# Side-Chain Replacements in an Antibody Fv Against a DUF2922 Protein

The target was a DUF2922 domain-containing protein from Lactobacillaceae.

Target sequence (residues unprefixed): MAKKVLKLVFKNAKEKSKMITIADPKEGLSKEVVQESMTKIAATKAFTKDEVVLYDSVDSAKYYTTQADEIFDNEAE

Starting Fv (heavy chain H: and light chain L:, each numbered sequentially): VH: QVQLQESGPGLVKPSETLSLTCTVSGSSLDIYFWHWVRQPPGKGLEGLGVILFGPLTYYNSALMSRVTISKDNSKSQVSLKMSSLTAADTAVYYCARQPIPYGIDVWGQGTTVTVSS VL: DIQMTQSPSSLSASLGDRVTISCSASQGIDGDLNWYQQKPDGTVKLLIYYADDLESGVPSRFSGSGSGTDYTLTISSLQPEDIATYYCQQEYIIPYTFGGGTKLEIK

Modelled complex:
């Protein structure tokens, strides 16, 4: 069975990626709403760790799906 | 400073719908995650769900068919609705604010809800 | 969902004791672990975020450590006001989940 997560990806002030990960996300999220919301978060510059702004700019929002298709399983007895 | 105050009925009957309101002062509702968390008598904290921004809400998988969380920016309110109540839903209900990602930094005082005939 | 297991479920200790509370996650959570204190009157406060960072205003006798799946909260010298129930919470993936709690009493 496929597992799906939503990853909201930002760049911090040092150009490293920071992610918010959501399990079993709702489908049908509009690009415009997600992008607008992430832009508001980044625009605040309010969230820092060790003097680095954690959410400095918006990078992407992605659904990430993992699927395992079994060929055989010796323990399935 | 930032204050969260839960309000709603203290006593509700089984099969009815619970409606709770969290009134937020001293904080914008934007850019924060807003949680509802409950604690049955003598038990631990159980997250009910979270609203991130309008269409993006996530619920405890055991409760997702019965729970709705919404927010109204113009009234500075976060709301919880829970249908089909049973005695097992008796608990203290908290609203809580989370700056992302940072831990829940502000908790309401909690409101007690008793589900009884 | 990620299961969070706390041990012990309750603990009795003397004033001045070093107290350690454990929290274990069902999968690696990369240090995204918070600790909360719930006083007997029901008020809840954030103590530690990101496994080992103290929230502003929290006494330095509180510390956190751990990585991967295993995390600890330590109180270096127990004080009377530390009577509370302590909860861990993972912040690695939504839905964020809490441990079952550890009730701390003074004997």
């Amino acid at each position: 069975m496929a597992k799906k997560v939503l990853k909201l990806v930002f760049k911090n002030a040092k150009e490293k990626s920071k992610m918010i990960t959501i399990a079993d996300p709702k489908e049908g999220l509009s690009k415009e709403v997600v992008q607008e919301s992430m832009t508001k978060i980044a625009a605040t510059k309010a969230f820092t760790k060790d003097e680095v702004v954690l959410y400095d700019s918006v990078d992407s929002a992605k659904y990430y799906t993992t699927q395992a298709d079994e060929i055989f399983d010796n323990e399935a007895e | 400073q930032v204050q969260l105050q839960e309000s709603g009925p203290g006593l509700v009957k089984p099969s009815e719908t619970l409606s709770l309101t969290c009134t937020v002062s001293g904080s914008s509702l934007d850019i924060y995650f807003w949680h509802w968390v409950r604690q049955p008598p003598g038990k631990g904290l159980e997250g009910l769900g979270v609203i991130l921004f309008g269409p993006l809400t996530y619920y405890n998988s055991a409760l997702m068919s019965r729970v709705t969380i919404s927010k109204d920016n113009s009234k500075s309110q976060v709301s919880l609705k829970m249908s089909s109540l049973t005695a097992a839903d008796t608990a203290v209900y908290y609203c809580a604010r989370q700056p992302i990602p940072y831990g829940i930094d502000v908790w309401g005082q909690g409101t007690t809800v008793t589900v009884s005939s | 969902d990620i299961q969070m297991t706390q041990s012990p479920s309750s603990l009795s200790a003397s004033l001045g004791d070093r107290v350690t509370i454990s929290c274990s996650a069902s999968q690696g959570i990369d240090g995204d672990l918070n600790w909360y204190q719930q006083k007997p009157d029901g008020t809840v406060k954030l103590l530690i975020y990101y496994a080992d960072d103290l929230e502003s205003g929290v006494p330095s006798r509180f510390s956190g450590s751990g990585s991967g799946t295993d995390y600890t909260l330590t109180i270096s010298s127990l004080q009377p006001e530390d009577i509370a129930t302590y909860y861990c919470q993972q912040e690695y993936i939504i839905p964020y989940t809490f441990g079952g709690g550890t009730k701390l009493e003074i004997k």

All structures and outcomes here were computed predictions, with no experimental test behind them.

## Variant 1

The opening replacement was leucine in place of L:Ile93, a CDR-L3 residue that lay against target strand residues Thr21, Ile22 and Ala23. Checked in silico, it looked like a wash, so the starting design remained the incumbent, the best so far. Leucine kept Thr21 and Ala23 but lost Ile22, and the salt bridge from H:Asp30 to Lys40 also disappeared. Neither lost contact seemed essential.

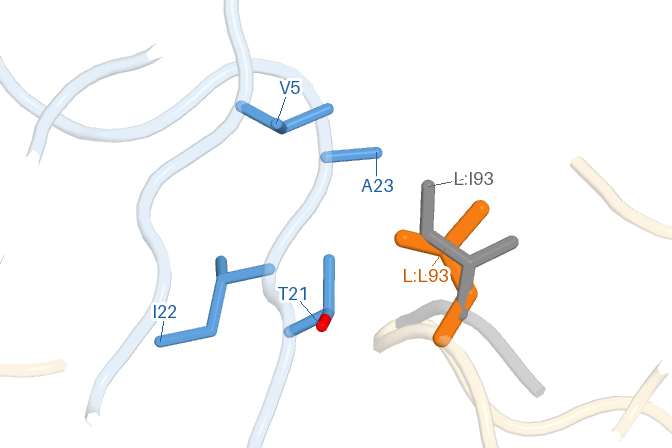
Leucine in place of L:Ile93 near Thr21, Ile22 and Ala23, with the old side chain gray, the new one orange and target residues blue. Dashes in these pictures mark polar contacts in a single prediction; the text goes by what most predictions agree on, which may be fewer bonds.

## Variant 2

This variant had threonine in place of H:Tyr32, which touched Phe47 from CDR-H1, and tryptophan in place of H:Leu56, which touched Leu29 from CDR-H2. With both, predicted affinity stayed about where it was. Threonine made no lasting contact, while tryptophan spread across Leu6, Ile22, Leu29 and Val34. That hydrophobic patch apparently had room for a large ring, though a gain there may have offset a loss at Phe47.

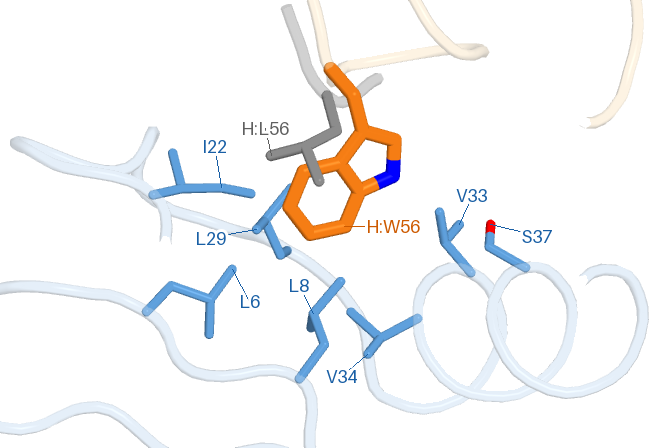
Tryptophan in place of H:Leu56, with Leu6, Ile22, Leu29 and Val34.

## Variant 3

In CDR-H3, proline went in place of H:Ile100, which rested on Ile20 and Ile41. This variant's predicted affinity rose above the incumbent's, and the replacement was carried forward. Proline lay against Phe47 and Tyr55 instead, and H:Ile31 and H:Pro101 also gained contact with Phe47. Proline rings sit well on aromatic faces, and three consecutive prolines probably stiffened the loop in a suitable shape.

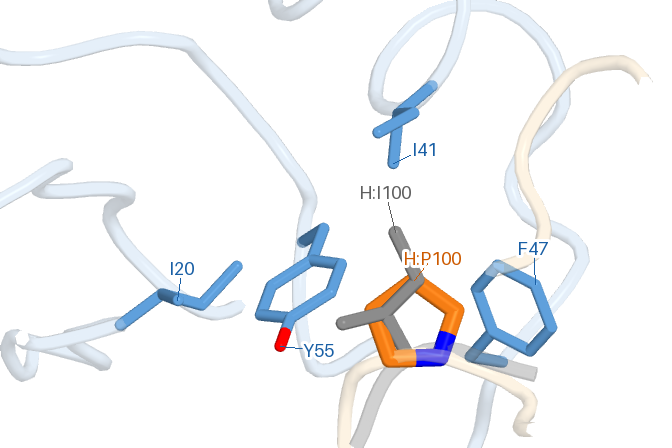
Proline in place of H:Ile100, with Ile20, Ile41, Phe47 and Tyr55.

## Variant 4

Next came glutamate in place of L:Asp32, a CDR-L1 residue without a steady partner, and valine in place of L:Ile93, on Thr21, Ile22 and Ala23. In the model, the Fv bound about as before, and the incumbent stood. Valine kept all three contacts, and the longer glutamate formed a salt bridge with Lys18. Such ion pairs often earn little, because both charges must give up some water.

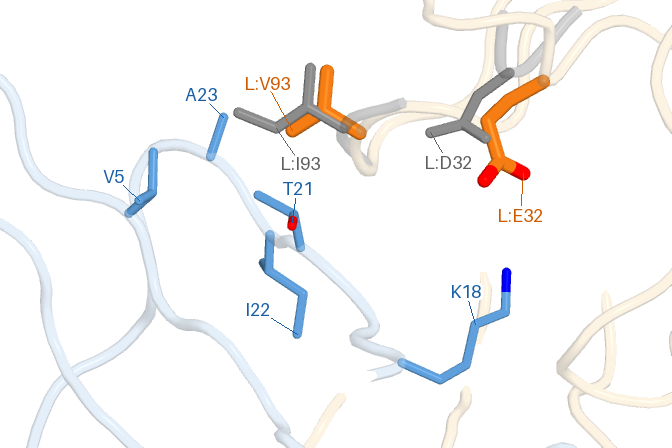
Valine in place of L:Ile93 and glutamate in place of L:Asp32, with Lys18, Thr21, Ile22 and Ala23.

## Variant 5

Alanine went in place of H:Pro101, which contacted Phe47, Leu54 and Tyr55, and lysine in place of L:Tyr50, which hydrogen-bonded to Lys18 and leaned on Lys49 from CDR-L2. Relative to the incumbent, the pair made a roughly equivalent predicted binder and was not kept. Alanine only grazed Tyr55, and the new lysine brought a like charge near Lys18. Both changes looked unfavorable, so the contacts did not explain the tolerance.

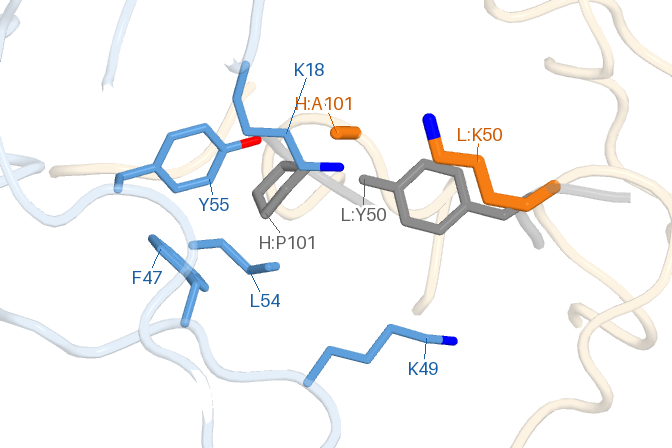
Alanine in place of H:Pro101 and lysine in place of L:Tyr50, with Lys18, Phe47, Lys49, Leu54 and Tyr55.

## Variant 6

This variant had aspartate in place of H:Ile31, which nestled against Ile41 and Thr44 on the target's helix and Phe47 on the following loop. When introduced, it severely impaired predicted binding and was dropped. The complex could no longer be placed with confidence, leaving no new contacts to read. A carboxylate on this largely nonpolar surface would probably have lost its water without finding a partner.

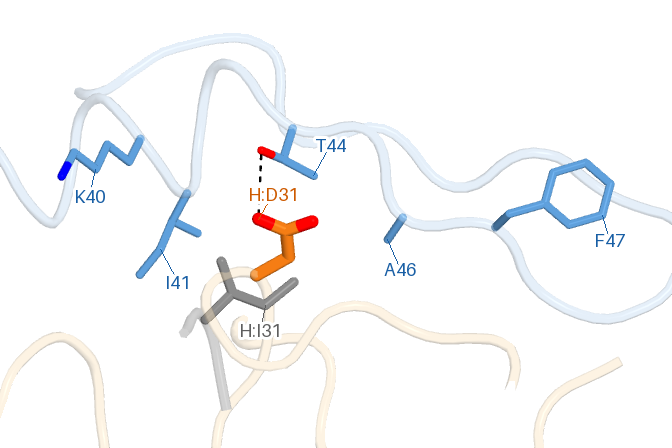
Aspartate in place of H:Ile31, with Lys40, Ile41, Thr44 and Phe47.

## Variant 7

Phenylalanine went in place of L:Tyr49, a framework residue with no persistent target contact. Checked in silico, it made little difference, and the incumbent stayed. Phenylalanine found no partner either, although H:Tyr102 lost touch with Leu54. The missing hydroxyl presumably had little to do at the interface.

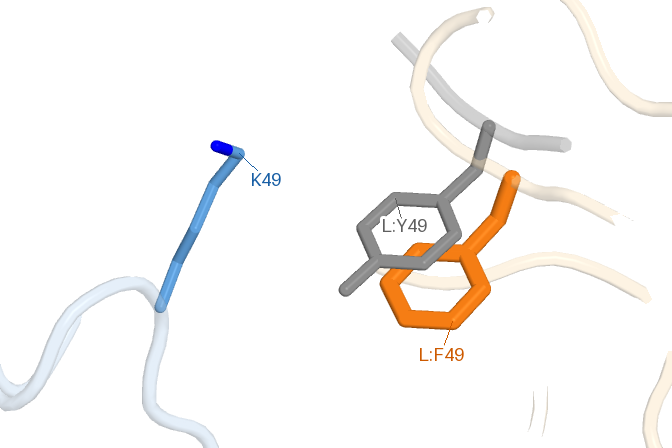
Phenylalanine in place of L:Tyr49, with Lys49.

## Variant 8

The replacement here was phenylalanine in place of H:Pro101, which sat against Phe47, Leu54 and Tyr55. With it, predicted affinity fell, and it was discarded. The new ring kept Tyr55 but otherwise turned to Phe10, Lys18, Met19 and Ile20. Meanwhile H:Pro100 lost Phe47, and H:Tyr102 lost Leu54 and its hydrogen bond to the Thr48 backbone. Since alanine had been tolerated, the likely trouble was bulk that unseated the neighboring residues.

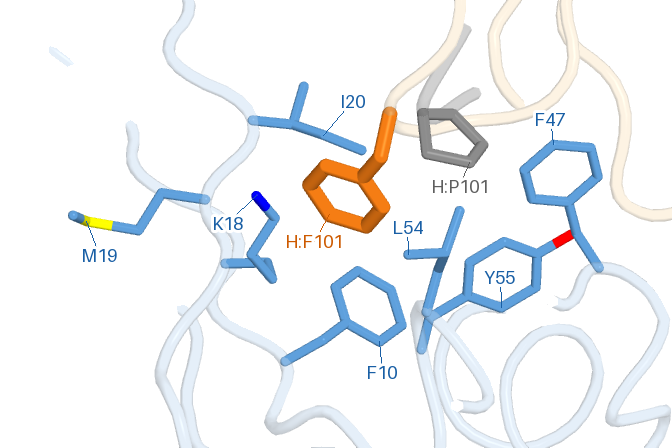
Phenylalanine in place of H:Pro101, with Phe10, Lys18, Ile20, Phe47, Leu54 and Tyr55.

## Variant 9

Proline went in place of H:Phe53, which reached from CDR-H2 to Leu8, Ser37, Met38 and Ile41, and aspartate in place of L:Tyr92, which skimmed Thr21. This variant's affinity was predicted to stay about level with the incumbent's, so neither was adopted. Proline made a backbone hydrogen bond to Ser37 and met Lys40 and Ile41, while aspartate still only skimmed Thr21. Elsewhere, the H:Asp30 salt bridge disappeared and L:Asp1 came near the like-charged Asp24. Gains and losses may have cancelled.

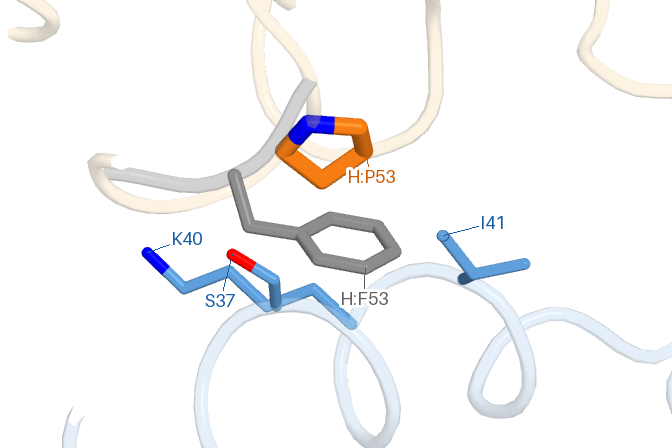
Proline in place of H:Phe53, with Ser37, Lys40 and Ile41, and the old binder overlaid on the new pose.

## Variant 10

This variant combined serine in place of H:Tyr32, on Phe47, with aspartate in place of H:Leu56, on Leu29. In the model, the Fv bound far less readily, and the incumbent remained. No reliable pose emerged. Because the similar threonine had been tolerated at H:32 in variant 2, a charge facing the hydrophobic patch was the likelier cause, though it was not tested alone.

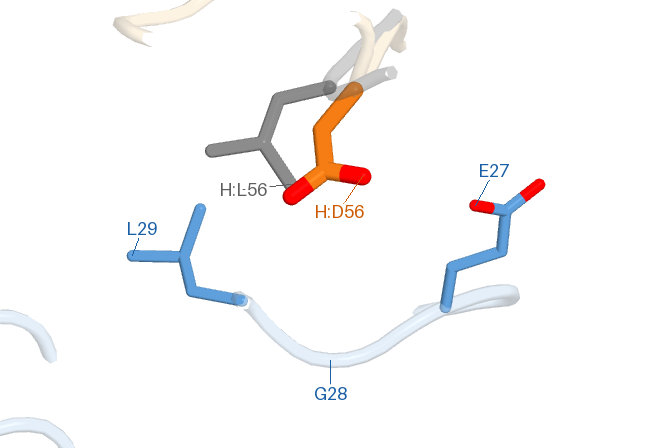
Aspartate in place of H:Leu56, with Glu27, Gly28 and Leu29.

## Variant 11

Leucine went in place of L:Ile94, which touched Ile22 and formed backbone-to-backbone hydrogen bonds with Thr21 and Ala23. Relative to the incumbent, it made a comparable predicted binder and was not retained. All these contacts survived, probably because main-chain pairing with a strand depends little on which similar side chain is attached.

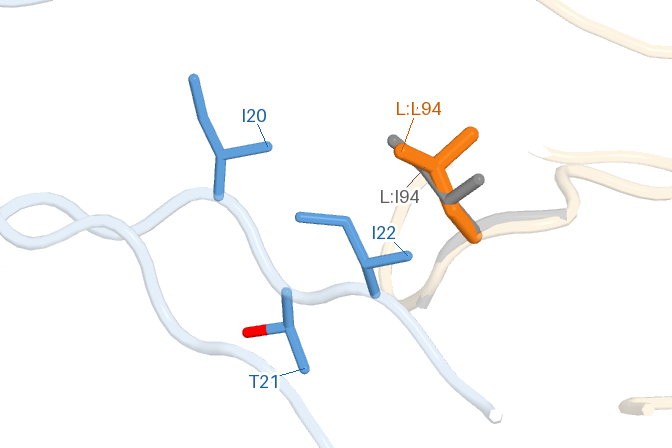
Leucine in place of L:Ile94, with Ile20, Thr21 and Ile22.

## Variant 12

Histidine went in place of H:Phe33, which rested on Ile20 from CDR-H1, and phenylalanine in place of L:Ile93, on Thr21, Ile22 and Ala23. When introduced together, they impaired predicted binding and were set aside. Histidine hardly reached Ile20, and phenylalanine kept only Thr21. A more polar ring at one site or an awkwardly large one at the other could have been responsible.

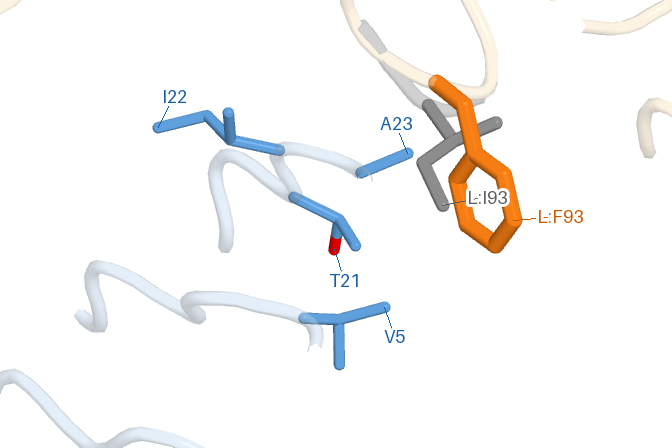
Phenylalanine in place of L:Ile93, with Thr21, Ile22 and Ala23.

## Variant 13

The next replacement was aspartate in place of H:Pro55, a CDR-H2 residue touching Val33. Checked in silico, it looked like a wash, leaving the incumbent unchanged. Aspartate had no steady partner, while H:Phe53 picked up Val34. The position probably lay near enough to the rim for a charge to stay in water.

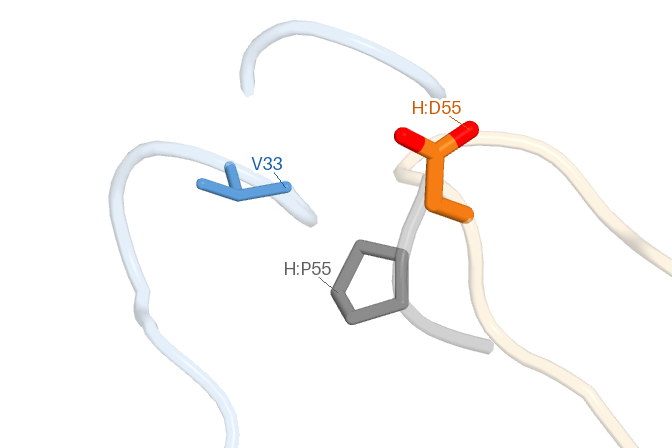
Aspartate in place of H:Pro55, with Val33.

## Variant 14

This variant had tyrosine in place of H:Phe33, on Ile20, and tryptophan in place of H:Phe53, on Leu8, Ser37, Met38 and Ile41. With these, predicted affinity fell, and neither was kept. Tyrosine held Ile20, while tryptophan touched Ile20, Ser37 and Ile41 but lost Leu8 and Met38. The two enlarged rings may have crowded each other around Ile20, though their effects could not be separated.

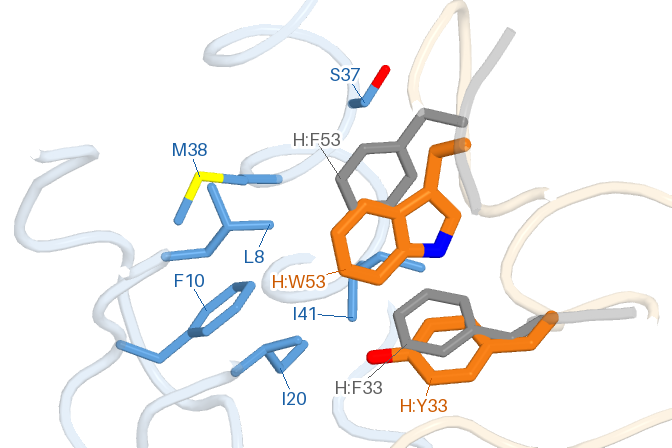
Tryptophan in place of H:Phe53 and tyrosine in place of H:Phe33, with Leu8, Ile20, Ser37, Met38 and Ile41.

## Variant 15

Proline went in place of H:Phe53, on Leu8, Ser37, Met38 and Ile41, and phenylalanine in place of H:Tyr58, on Ile22 and Pro25. This variant's predicted affinity rose far above the incumbent's, and both replacements were carried forward.

Proline hydrogen-bonded through its backbone to Ser37 and touched Ile41, while phenylalanine lay against Leu6 and Ile22. H:Pro55 gained Glu36 and H:Leu56 gained Val33 and Val34, although H:Phe33 left Ile20. Plausibly, proline let CDR-H2 settle along the helix, while a ring without a hydroxyl suited the nonpolar strand residues. The same proline had brought no gain with a different partner in variant 9, and phenylalanine was never tried alone, so the credit belonged to the pair.

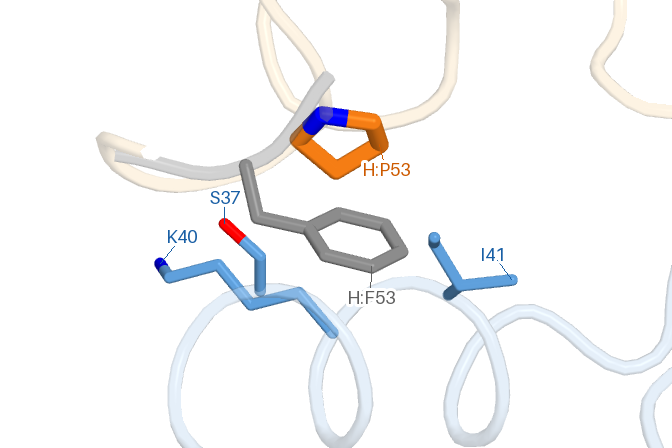
Proline in place of H:Phe53, with Ser37, Lys40 and Ile41, and the old binder superimposed on the new pose.

## Variant 16

Tyrosine went in place of H:Pro53, which met Ser37 and Ile41, and lysine in place of H:Leu56, which lay on Val33, Val34 and Ser37. Both old residues made backbone hydrogen bonds to Ser37. In the model, the Fv bound far less readily, and the incumbent stood.

The pose shifted, with tyrosine hydrogen-bonding to Glu36 and Lys40 and lysine merely brushing Lys26. H:Pro55 lost Val33 and Glu36, and H:Phe58 lost Leu6. New polar bonds apparently could not make up for the lost hydrophobic fit. As in variant 10, a charge at H:56 was suspect but not isolated.

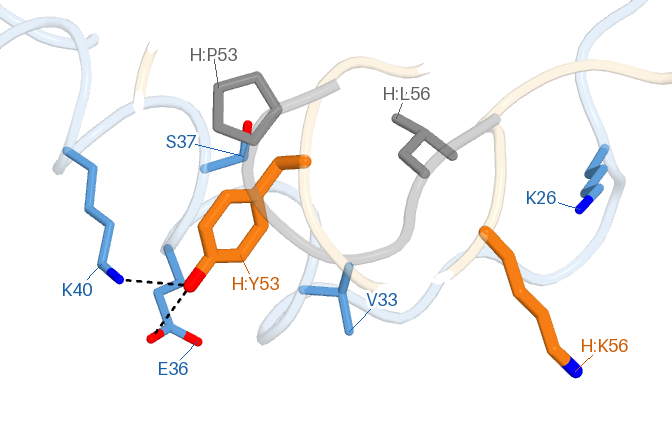
Tyrosine in place of H:Pro53 and lysine in place of H:Leu56, with Lys26, Val33, Glu36, Ser37 and Lys40, and the old binder overlaid on the new pose.

## Variant 17

Isoleucine went in place of H:Pro101, on Phe47, Leu54 and Tyr55, and glutamine in place of L:Ile93, on Thr21 and Ala23. Relative to the incumbent, they made a poorer predicted binder and were not kept. Both retained the old contacts and isoleucine added Thr48, but H:Ile31 and H:Tyr102 lost Phe47. As in variant 8, extra bulk at H:101 may have disturbed its neighbors, though glutamine could also have contributed.

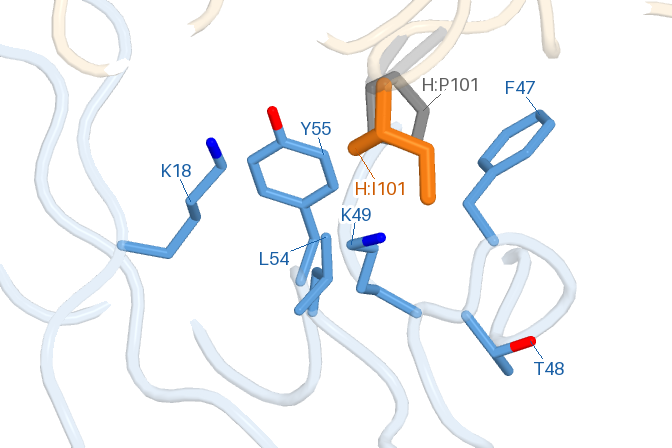
Isoleucine in place of H:Pro101, with Phe47, Thr48, Leu54 and Tyr55.

## What the target wanted from a binder

The best design was variant 15, which carried H:Pro53, H:Phe58 and H:Pro100. It had a confidently modelled interface and far better predicted binding than the start.

Its sequence: VH: QVQLQESGPGLVKPSETLSLTCTVSGSSLDIYFWHWVRQPPGKGLEGLGVILPGPLTFYNSALMSRVTISKDNSKSQVSLKMSSLTAADTAVYYCARQPPPYGIDVWGQGTTVTVSS VL: DIQMTQSPSSLSASLGDRVTISCSASQGIDGDLNWYQQKPDGTVKLLIYYADDLESGVPSRFSGSGSGTDYTLTISSLQPEDIATYYCQQEYIIPYTFGGGTKLEIK

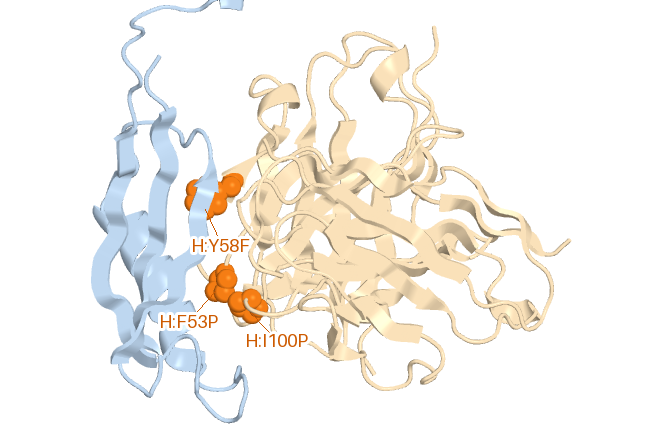
The whole final complex, with the target pale blue, the binder pale orange and side chains differing from the start as orange spheres.

The predictions favored a nonpolar cluster around Phe47 and Tyr55: isoleucine at H:31, proline at H:100 and a small residue at H:101, with H:Tyr102 bonded to the Thr48 backbone. Along the helix and adjoining strands, they favored H:Pro53 together with H:Phe58, and a hydrophobic side chain at H:56. In the light chain, aliphatic residues suited L:93 and L:94, the latter pairing its backbone with Thr21 and Ala23. Salt bridges linked H:Asp30 to Lys40 and L:Asp53 to Lys49, but losing the first, or adding one to Lys18, accompanied little change.

The predictions disfavored aspartate at H:31 and bulk at H:101. On the evidence of paired replacements only, they also argued against charge at H:56, more polar rings at H:33, tryptophan or tyrosine at H:53, and phenylalanine or glutamine at L:93. Overall, they favored compact side chains that left neighboring contacts seated over large ones that merely touched more of the target.